An arginine projecting from a loop is the most distinctive residue of this site on the target, a DUF6883 domain-containing protein from Nitrospira. The binder is a 114-residue nanobody, numbered sequentially rather than by an antibody scheme. All structures and binding effects here are computed, and none has been checked by experiment.

Target sequence: MKLSAETVISEDKLVRYLLVPQLRGDKSSFLRRSGYELSNAAHLLRDMRDQILPLDAIPLERNQFGQYYEIRGALKGPNGTILSVRTIWMTEHLSGTTKFITLIPDNGR

Starting nanobody: QVQLVESGGGLVQVGGSLRLSCVVSGSLFFIYTVGWYRQAPGKRREMVADIEDDGSTEYAGSVKGRFTISRDNAKKTSYLQMNNVKPEDTGVYYCRLTLDNSYWGQGTQVTVSS

Modelled complex:
């Protein structure tokens, strides 16, 4: 299935989490391999919306907060490197809004 | 609801070893941070160790070098290997899952005897 084009991808989540170097749970080193960094967060947001969001979403579990989905795909960054990603999304039960939750490297599984 | 079941608790002699397990239902296990916490009688629940989705770990100073946290995403299970246990390790051990929300298990009792 496809997620809504109205799906929320929070820029705060990019600049406060994904692109921030962390001692633990660091996503920034992975994303930097393709040229994403804090200074071009808007590029990452655009690439996620254009390259990942339109792909098929697989329903995961449903809990009391919402329905979760996974989108696996290839993300081509500003330097031309292609990352394999697993992205997690959730449609909230109460609001009906779909939003980006997180991403992790896709190790071919 | 997310379901977490801790197991492996019991009686262990000082200096001994014990392995705790936390089995998680649902397909989101691979993205949770898994934490182990413990609570001794009359004390507050304290962090023991946690492990991120990328495998990175953190330990409380009191258990560093003695305890090892791990995860197996295929089995949706986290393990806490407790080595060289001490009397102060006695308590109820809880598994915690964190993503956008937190979930707790029911706990498993560990008792260290001299």
């Amino acid at each position: 299935m496809k997620l809504s084009a109205e799906t929320v991808i929070s820029e705060d989540k990019l600049v406060r989490y994904l692109l921030v170097p962390q001692l633990r749970g660091d996503k920034s080193s992975f994303l930097r391999r393709s040229g994403y960094e804090l200074s071009n967060a808007a590029h990452l947001l655009r690439d996620m919306r254009d390259q990942i969001l339109p792909l098929d979403a697989i329903p995961l579990e449903r809990n009391q907060f919402g329905q979760y989905y996974e989108i696996r795909g290839a993300l081509k960054g500003p330097n031309g490197t292609i990352l394999s990603v697993r992205t997690i999304w959730m449609t909230e039960h109460l609001s009906g809004t779909t939003k980006f939750i997180t991403l992790i490297p896709d190790n071919g599984r | 609801q997310v379901q977490l079941v801790e197991s492996g608790g019991g009686l262990v002699q000082v200096g001994g070893s014990l392995r705790l397990s936390c089995v998680v239902s649902g397909s989101l296990f691979f993205i949770y941070t898994v934490g182990w916490y413990r609570q001794a009688p009359g004390k507050r629940r304290e962090m023991v160790a946690d492990i991120e989705d990328d495998g990175s770990t953190e330990y409380a100073g009191s258990v560093k070098g003695r305890f090892t946290i791990s995860r197996d995403n295929a089995k949706k299970t986290s393990y806490l290997q407790m080595n060289n246990v001490k009397p102060e390790d006695t308590g109820v051990y809880y598994c915690r899952l964190t993503l956008d929300n937190s979930y707790w298990g029911q706990g498993t009792q560990v008792t260290v005897s001299s």

Initially, that arginine, target Arg24, forms salt bridges with Asp50, Glu52 and Glu58 in the binder's CDR2, while CDR1 and CDR3 mainly meet the target's strands. Each design is made from the best so far, called the parent, and every replacement is in the binder.

## Design 1: D100K

D100K reverses the charge of CDR3 Asp100, which hydrogen-bonds to target Tyr68. Predicted affinity decreases relative to the parent. The lysine loses that bond and sits near target Lys99, so repulsion is a likely cause.

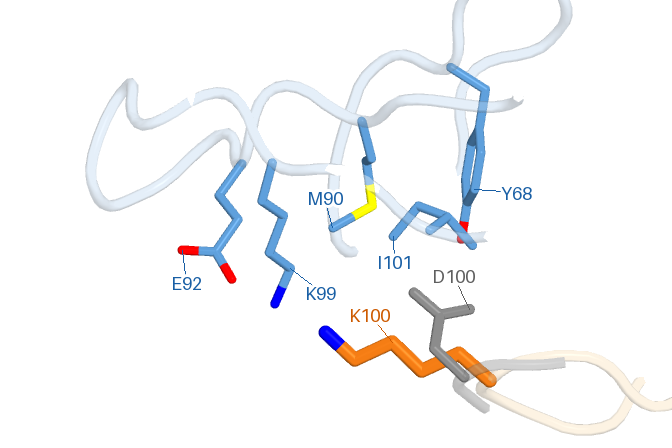
D100K near target Tyr68 and Lys99, with the old side chain gray, the new one orange and target residues blue. Here and below, any dashes link polar atoms that lie close in one sampled model; the text counts only contacts that most of the models share.

## Design 2: L99H, D100M

L99H and D100M replace CDR3 residues that touch target Ile101 and Tyr68, respectively. Judged against the parent, the modelled hold is looser. Histidine still meets Ile101, but methionine only grazes the target, suggesting that removing the acid is costly, although neither replacement is isolated.

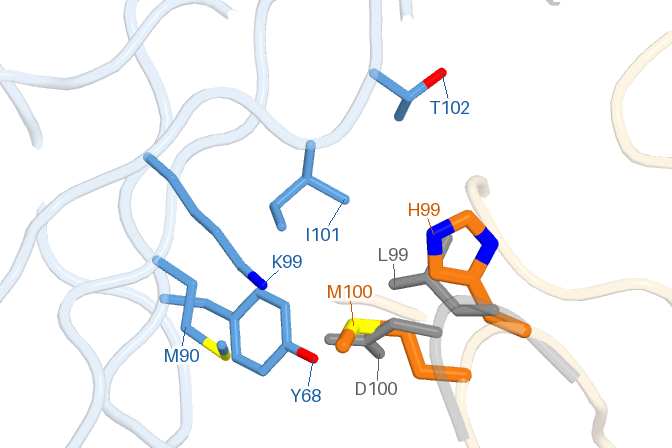
L99H and D100M near target Tyr68, Met90 and Ile101.

## Design 3: L28K, T57P, D100L, Y103F

L28K alters a CDR1 leucine lying against target Leu60, Glu61 and Tyr68, and T57P a CDR2 threonine skimming Arg24. D100L and Y103F remove CDR3 groups that hydrogen-bond to target Tyr68 and Asn63. The variant is likely to bind far less avidly than the parent. No reliable binding arrangement emerges, so contacts cannot identify the cause.

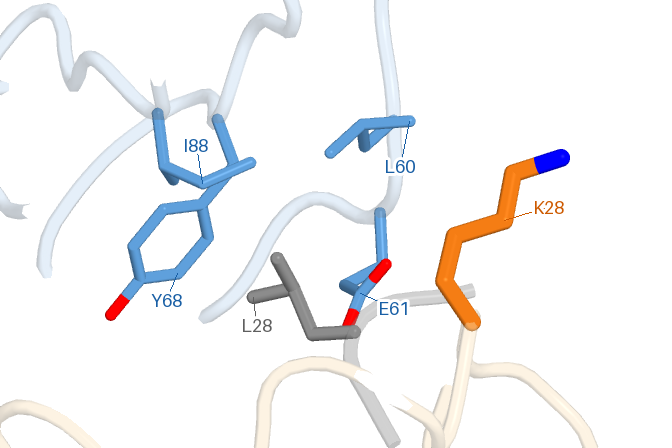
L28K with target Leu60, Glu61 and Tyr68.

## Design 4: Y32S, T57F

Y32S shortens CDR1 Tyr32, which hydrogen-bonds to target Glu61, and T57F enlarges the threonine beside target Arg24. The pair is expected to strengthen the complex greatly, and this design becomes the parent.

Neither new side chain makes substantial contact. Elsewhere, binder Gln1, Val2 and Ser27 gain contacts with target Gln64, Asn63 and Leu60, respectively, while binder Phe30 loses its packing. The benefit may be indirect and cannot be assigned to either replacement.

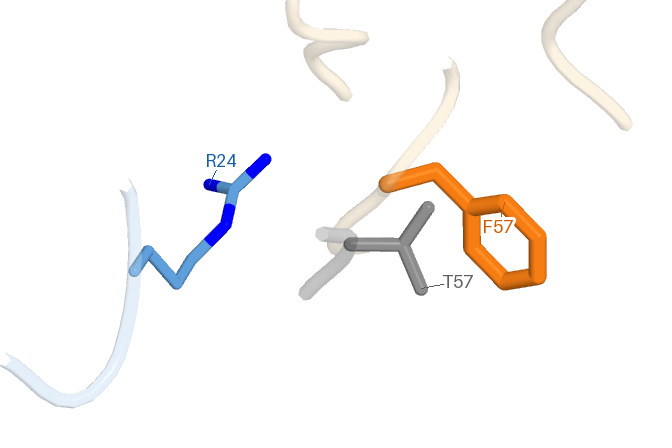
T57F beside target Arg24.

## Design 5: L99V, S102L

In CDR3, L99V trims a leucine resting on target Tyr68 and Ile101, and S102L replaces a serine at the edge of target Phe65. The predicted result is that binding deteriorates sharply. Valine scarcely reaches either partner and the new leucine adds little, so lost hydrophobic packing is a plausible cause.

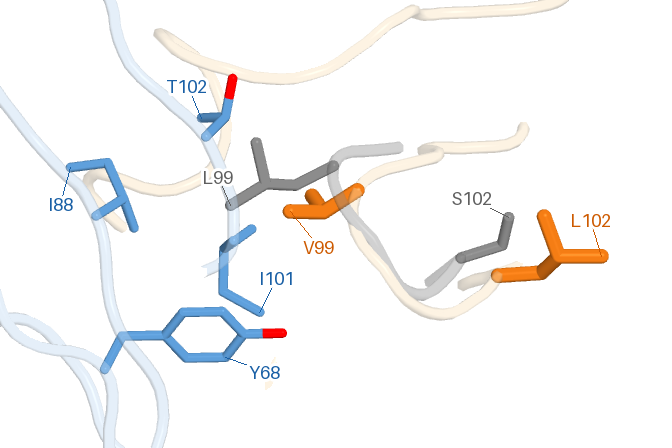
L99V and S102L with target Tyr68 and Ile101.

## Design 6: G26Y, Y103V

G26Y replaces a CDR1 glycine that brushes target Glu61. Y103V removes a tyrosine that contacts target Asn63, Gln64, Phe65 and Tyr68. The resulting nanobody is modelled as a looser binder than the parent.

The new tyrosine lies against target Glu61 and hydrogen-bonds to Asn63, while valine makes little contact. Binder Gln1, Ser27 and Leu28 each lose a hydrogen bond, but with gains elsewhere the contacts give no single explanation.

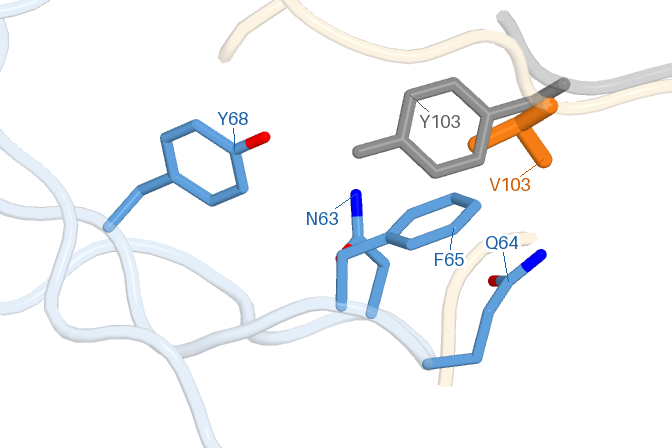
Y103V near target Asn63, Gln64, Phe65 and Tyr68.

## Design 7: L28P, E52D

L28P replaces a leucine that touches target Glu61 and Tyr68 and bonds to Glu61 through its backbone. E52D shortens an acid paired with target Arg24. With the parent as reference, predicted affinity is maintained, and neither replacement is kept.

Aspartate preserves the salt bridge. Proline, lacking an amide hydrogen, loses the backbone bond but still meets Tyr68. New contacts from binder Gly26 and Phe30 accompany the change.

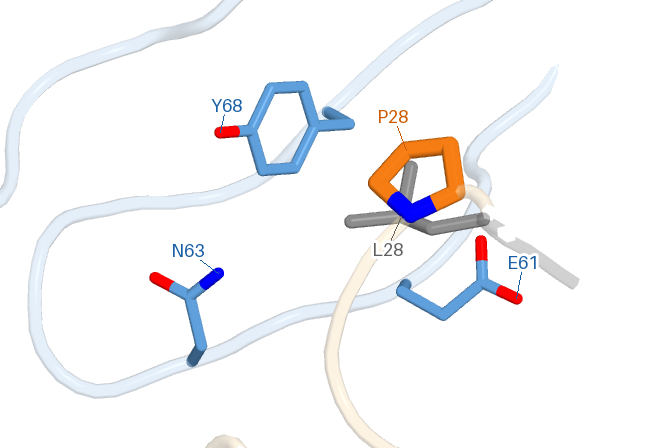
L28P near target Glu61, Asn63 and Tyr68.

## Design 8: D50G, L99Y, D100K, N101L

D50G removes an acid paired with target Arg24, while L99Y, D100K and N101L rewrite the CDR3 stretch covering target Phe65, Tyr68 and Ile101. The computed hold is far looser than the parent's. The binder cannot be placed with confidence, though losing two acids near positive target residues may contribute.

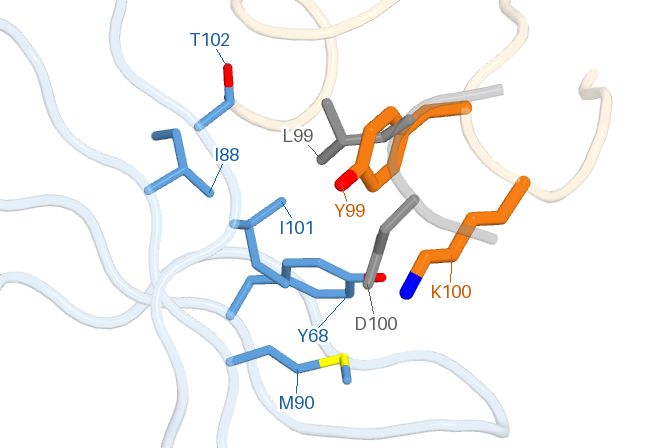
L99Y and D100K with target Tyr68, Met90 and Ile101.

## Design 9: L28S, D50G

L28S replaces the leucine on target Glu61 and Tyr68, and D50G again removes a partner of target Arg24. This variant is predicted to bind much less avidly than the parent. Serine hydrogen-bonds to Glu61 but gives up the packing, and glycine makes no lasting contact. Both the lost nonpolar surface and the lost charge could matter.

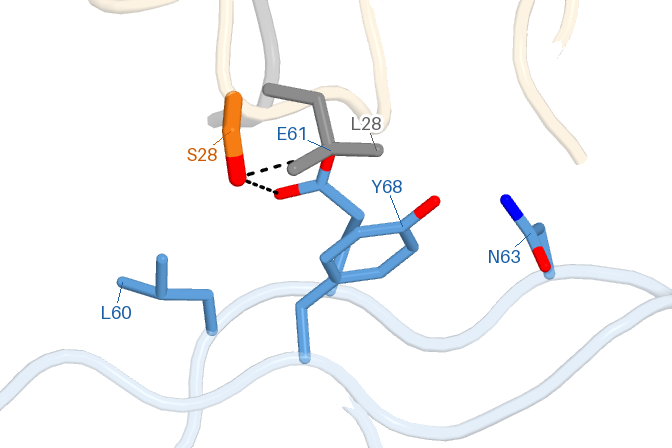
L28S near target Glu61 and Tyr68.

## Design 10: L28P

L28P alone now replaces the leucine contacting target Glu61 and Tyr68. It is expected to weaken the parent's complex. Proline keeps Tyr68, but CDR1 loses hydrogen bonds to target Leu60 and Glu61, a probable cost in this parent. Comparison with design 7 suggests that E52D offsets the penalty, for reasons the contacts leave unclear.

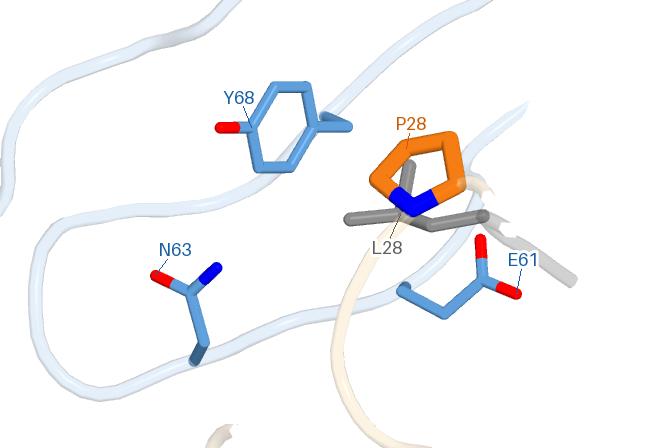
L28P with target Glu61, Asn63 and Tyr68.

## Design 11: G26P, L28V, D50R, S102N

G26P and S102N alter marginal contacts with target Glu61 and Phe65. L28V shortens the leucine on target Glu61 and Tyr68, and D50R reverses a charge paired with Arg24. In the prediction, binding deteriorates severely.

Valine keeps only Tyr68. The new arginine sits close to target Arg24, and binder Glu52 also loses its salt bridge, making repulsion a likely contributor.

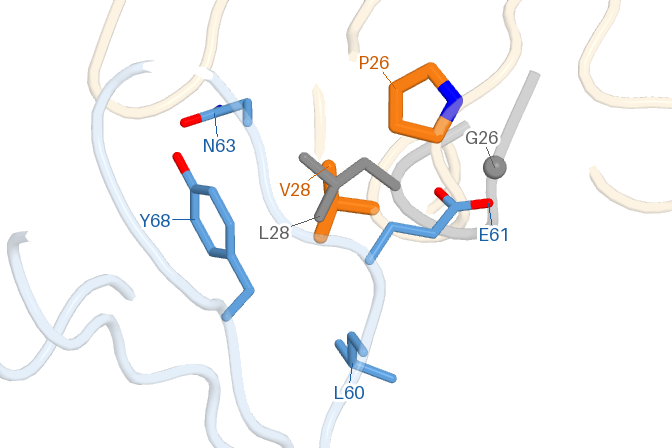
G26P and L28V near target Leu60, Glu61 and Tyr68.

## Design 12: Y103S

Y103S removes the CDR3 tyrosine that hydrogen-bonds to target Asn63 and Tyr68 and lies across Asn63, Gln64 and Phe65. The result is a tighter predicted binder than the parent, and it is carried forward.

Serine hardly contacts the target, but the binder's N-terminus trades partners: Gln1 and Val2 bond through their backbones to target Glu61, and Val2 pairs with the backbone of target Arg62. Removing the ring may let the terminus settle along this strand.

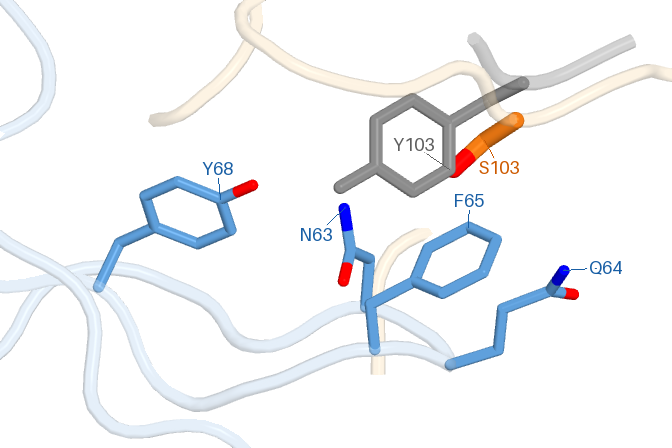
Y103S near target Asn63, Gln64, Phe65 and Tyr68.

## Design 13: S27D, D100N, N101R, S103R

S27D replaces a CDR1 serine bonded to the backbone of target Glu61. In CDR3, D100N neutralizes the acid on target Tyr68 and Ile101, N101R replaces a contact with Asn63, Phe65 and Tyr68, and S103R enlarges the serine near Asn63. Computed affinity falls below the parent's.

Binder Asn100 keeps the acid's contacts, and both arginines meet target Phe65. Binder Arg101 pairs with target Glu92 but approaches Lys99. The more positive CDR3 and the loss of the N-terminal backbone bonds may both contribute.

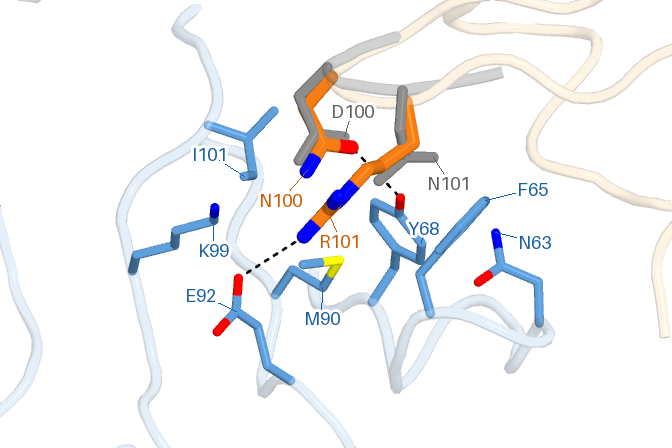
D100N and N101R near target Tyr68, Glu92 and Lys99.

## Design 14: G26H, L28P, D53W, D100E

G26H in CDR1 and D53W in CDR2 replace residues that only brush target Glu61 and Ile104. L28P alters the leucine on target Glu61 and Tyr68, and D100E lengthens the acid on Tyr68 and Ile101. The modelled hold is firmer than the parent's, and all four are kept.

The binder shifts, and its His26 backbone bonds to target Asn63. Tryptophan spreads over target Gly25, Lys27, Ile104 and Pro105 and bonds to the Gly25 backbone, while glutamate forms salt bridges with target Lys13 and Lys99. Both plausibly help, though neither is isolated. Proline may be tolerated because this parent's Leu28 already lacks its backbone bond.

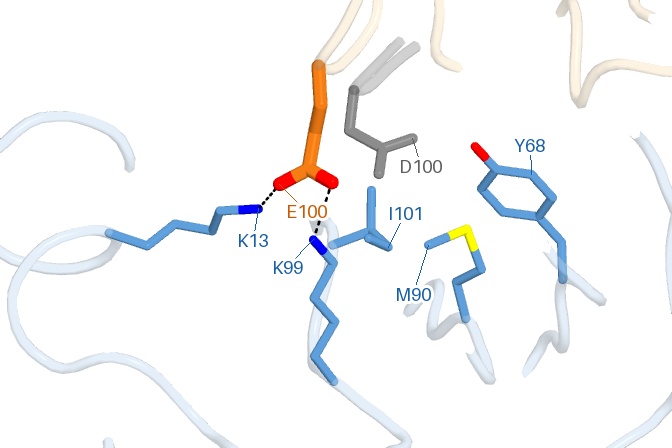
D100E near target Lys13, Lys99 and Ile101.

## Design 15: D50Y, D54Y

D50Y and D54Y remove two CDR2 acids, one paired with target Arg24 and one skirting Gly25 and Asp26. The variant is likely to bind far less avidly than the parent. Binder Tyr54 rests on target Gly25, but binder Tyr50 finds no stable partner and Glu52 loses its salt bridge. Disruption of the acidic cluster probably contributes.

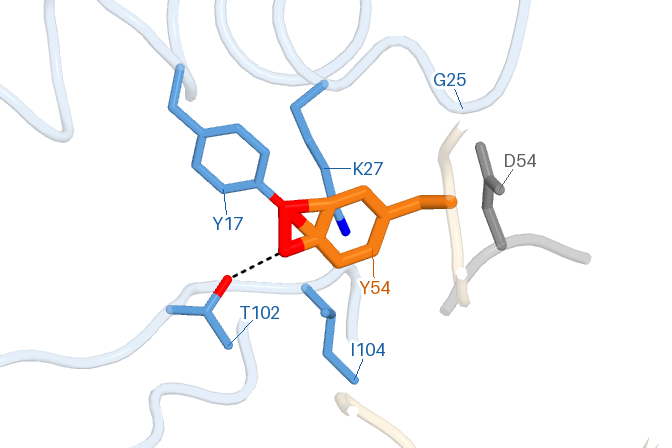
D54Y near target Gly25 and Lys27, with the old binder overlaid on the new pose.

## Design 16: D50E, F57Q

D50E lengthens the acid paired with target Arg24, and F57Q replaces a ring that grazes it. The pair is expected to leave the complex about as stable, and the parent stays. Glutamine remains peripheral and glutamate forms no steady salt bridge, suggesting that negative charge here matters more than that particular bond.

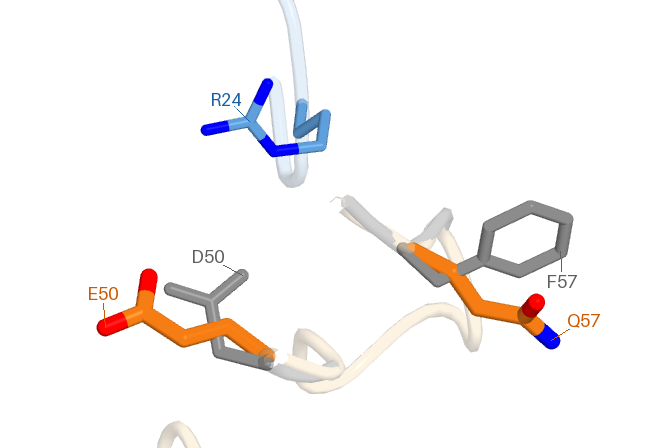
D50E and F57Q beside target Arg24.

## What the predictions favor

Design 14 is the best overall, carrying G26H, L28P, Y32S, D53W, T57F, D100E and Y103S. Its interface is confidently modelled, and its predicted binding is far better than the starting nanobody's.

Final sequence: QVQLVESGGGLVQVGGSLRLSCVVSHSPFFISTVGWYRQAPGKRREMVADIEWDGSFEYAGSVKGRFTISRDNAKKTSYLQMNNVKPEDTGVYYCRLTLENSSWGQGTQVTVSS

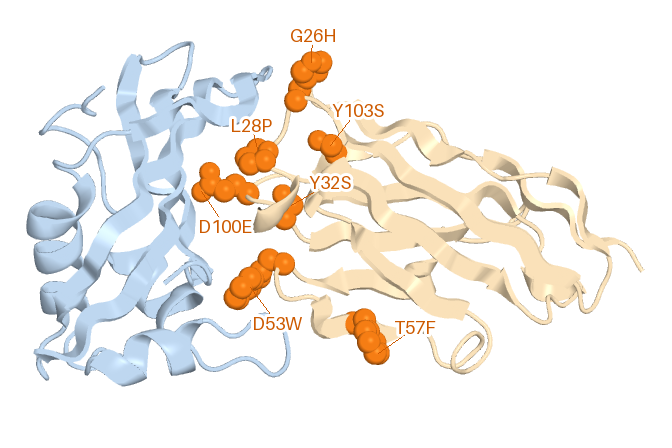
The final complex, with the target pale blue, the binder pale orange and side chains that differ from the start as orange spheres.

The predictions favor acids at binder positions 50, 52 and 58 around target Arg24, and at position 100 facing target Lys13 and Lys99. Nonpolar binder residues cover the strands: Pro28 and Leu99 meet target Tyr68, Phe30 and Ile31 meet target Ile88 and Ile104, and Trp53 extends the patch to target Gly25. A small serine suits binder position 103, while the backbones of binder Val2 and His26 bond to target Gln64 and Asn63.

They disfavor positive or neutral side chains at binder positions 50 and 100, a shorter one at 99 and a polar one at 28, although most of this evidence comes from combined replacements. Proline at 28 appears to depend on its surroundings and is best avoided where that backbone donates a hydrogen bond.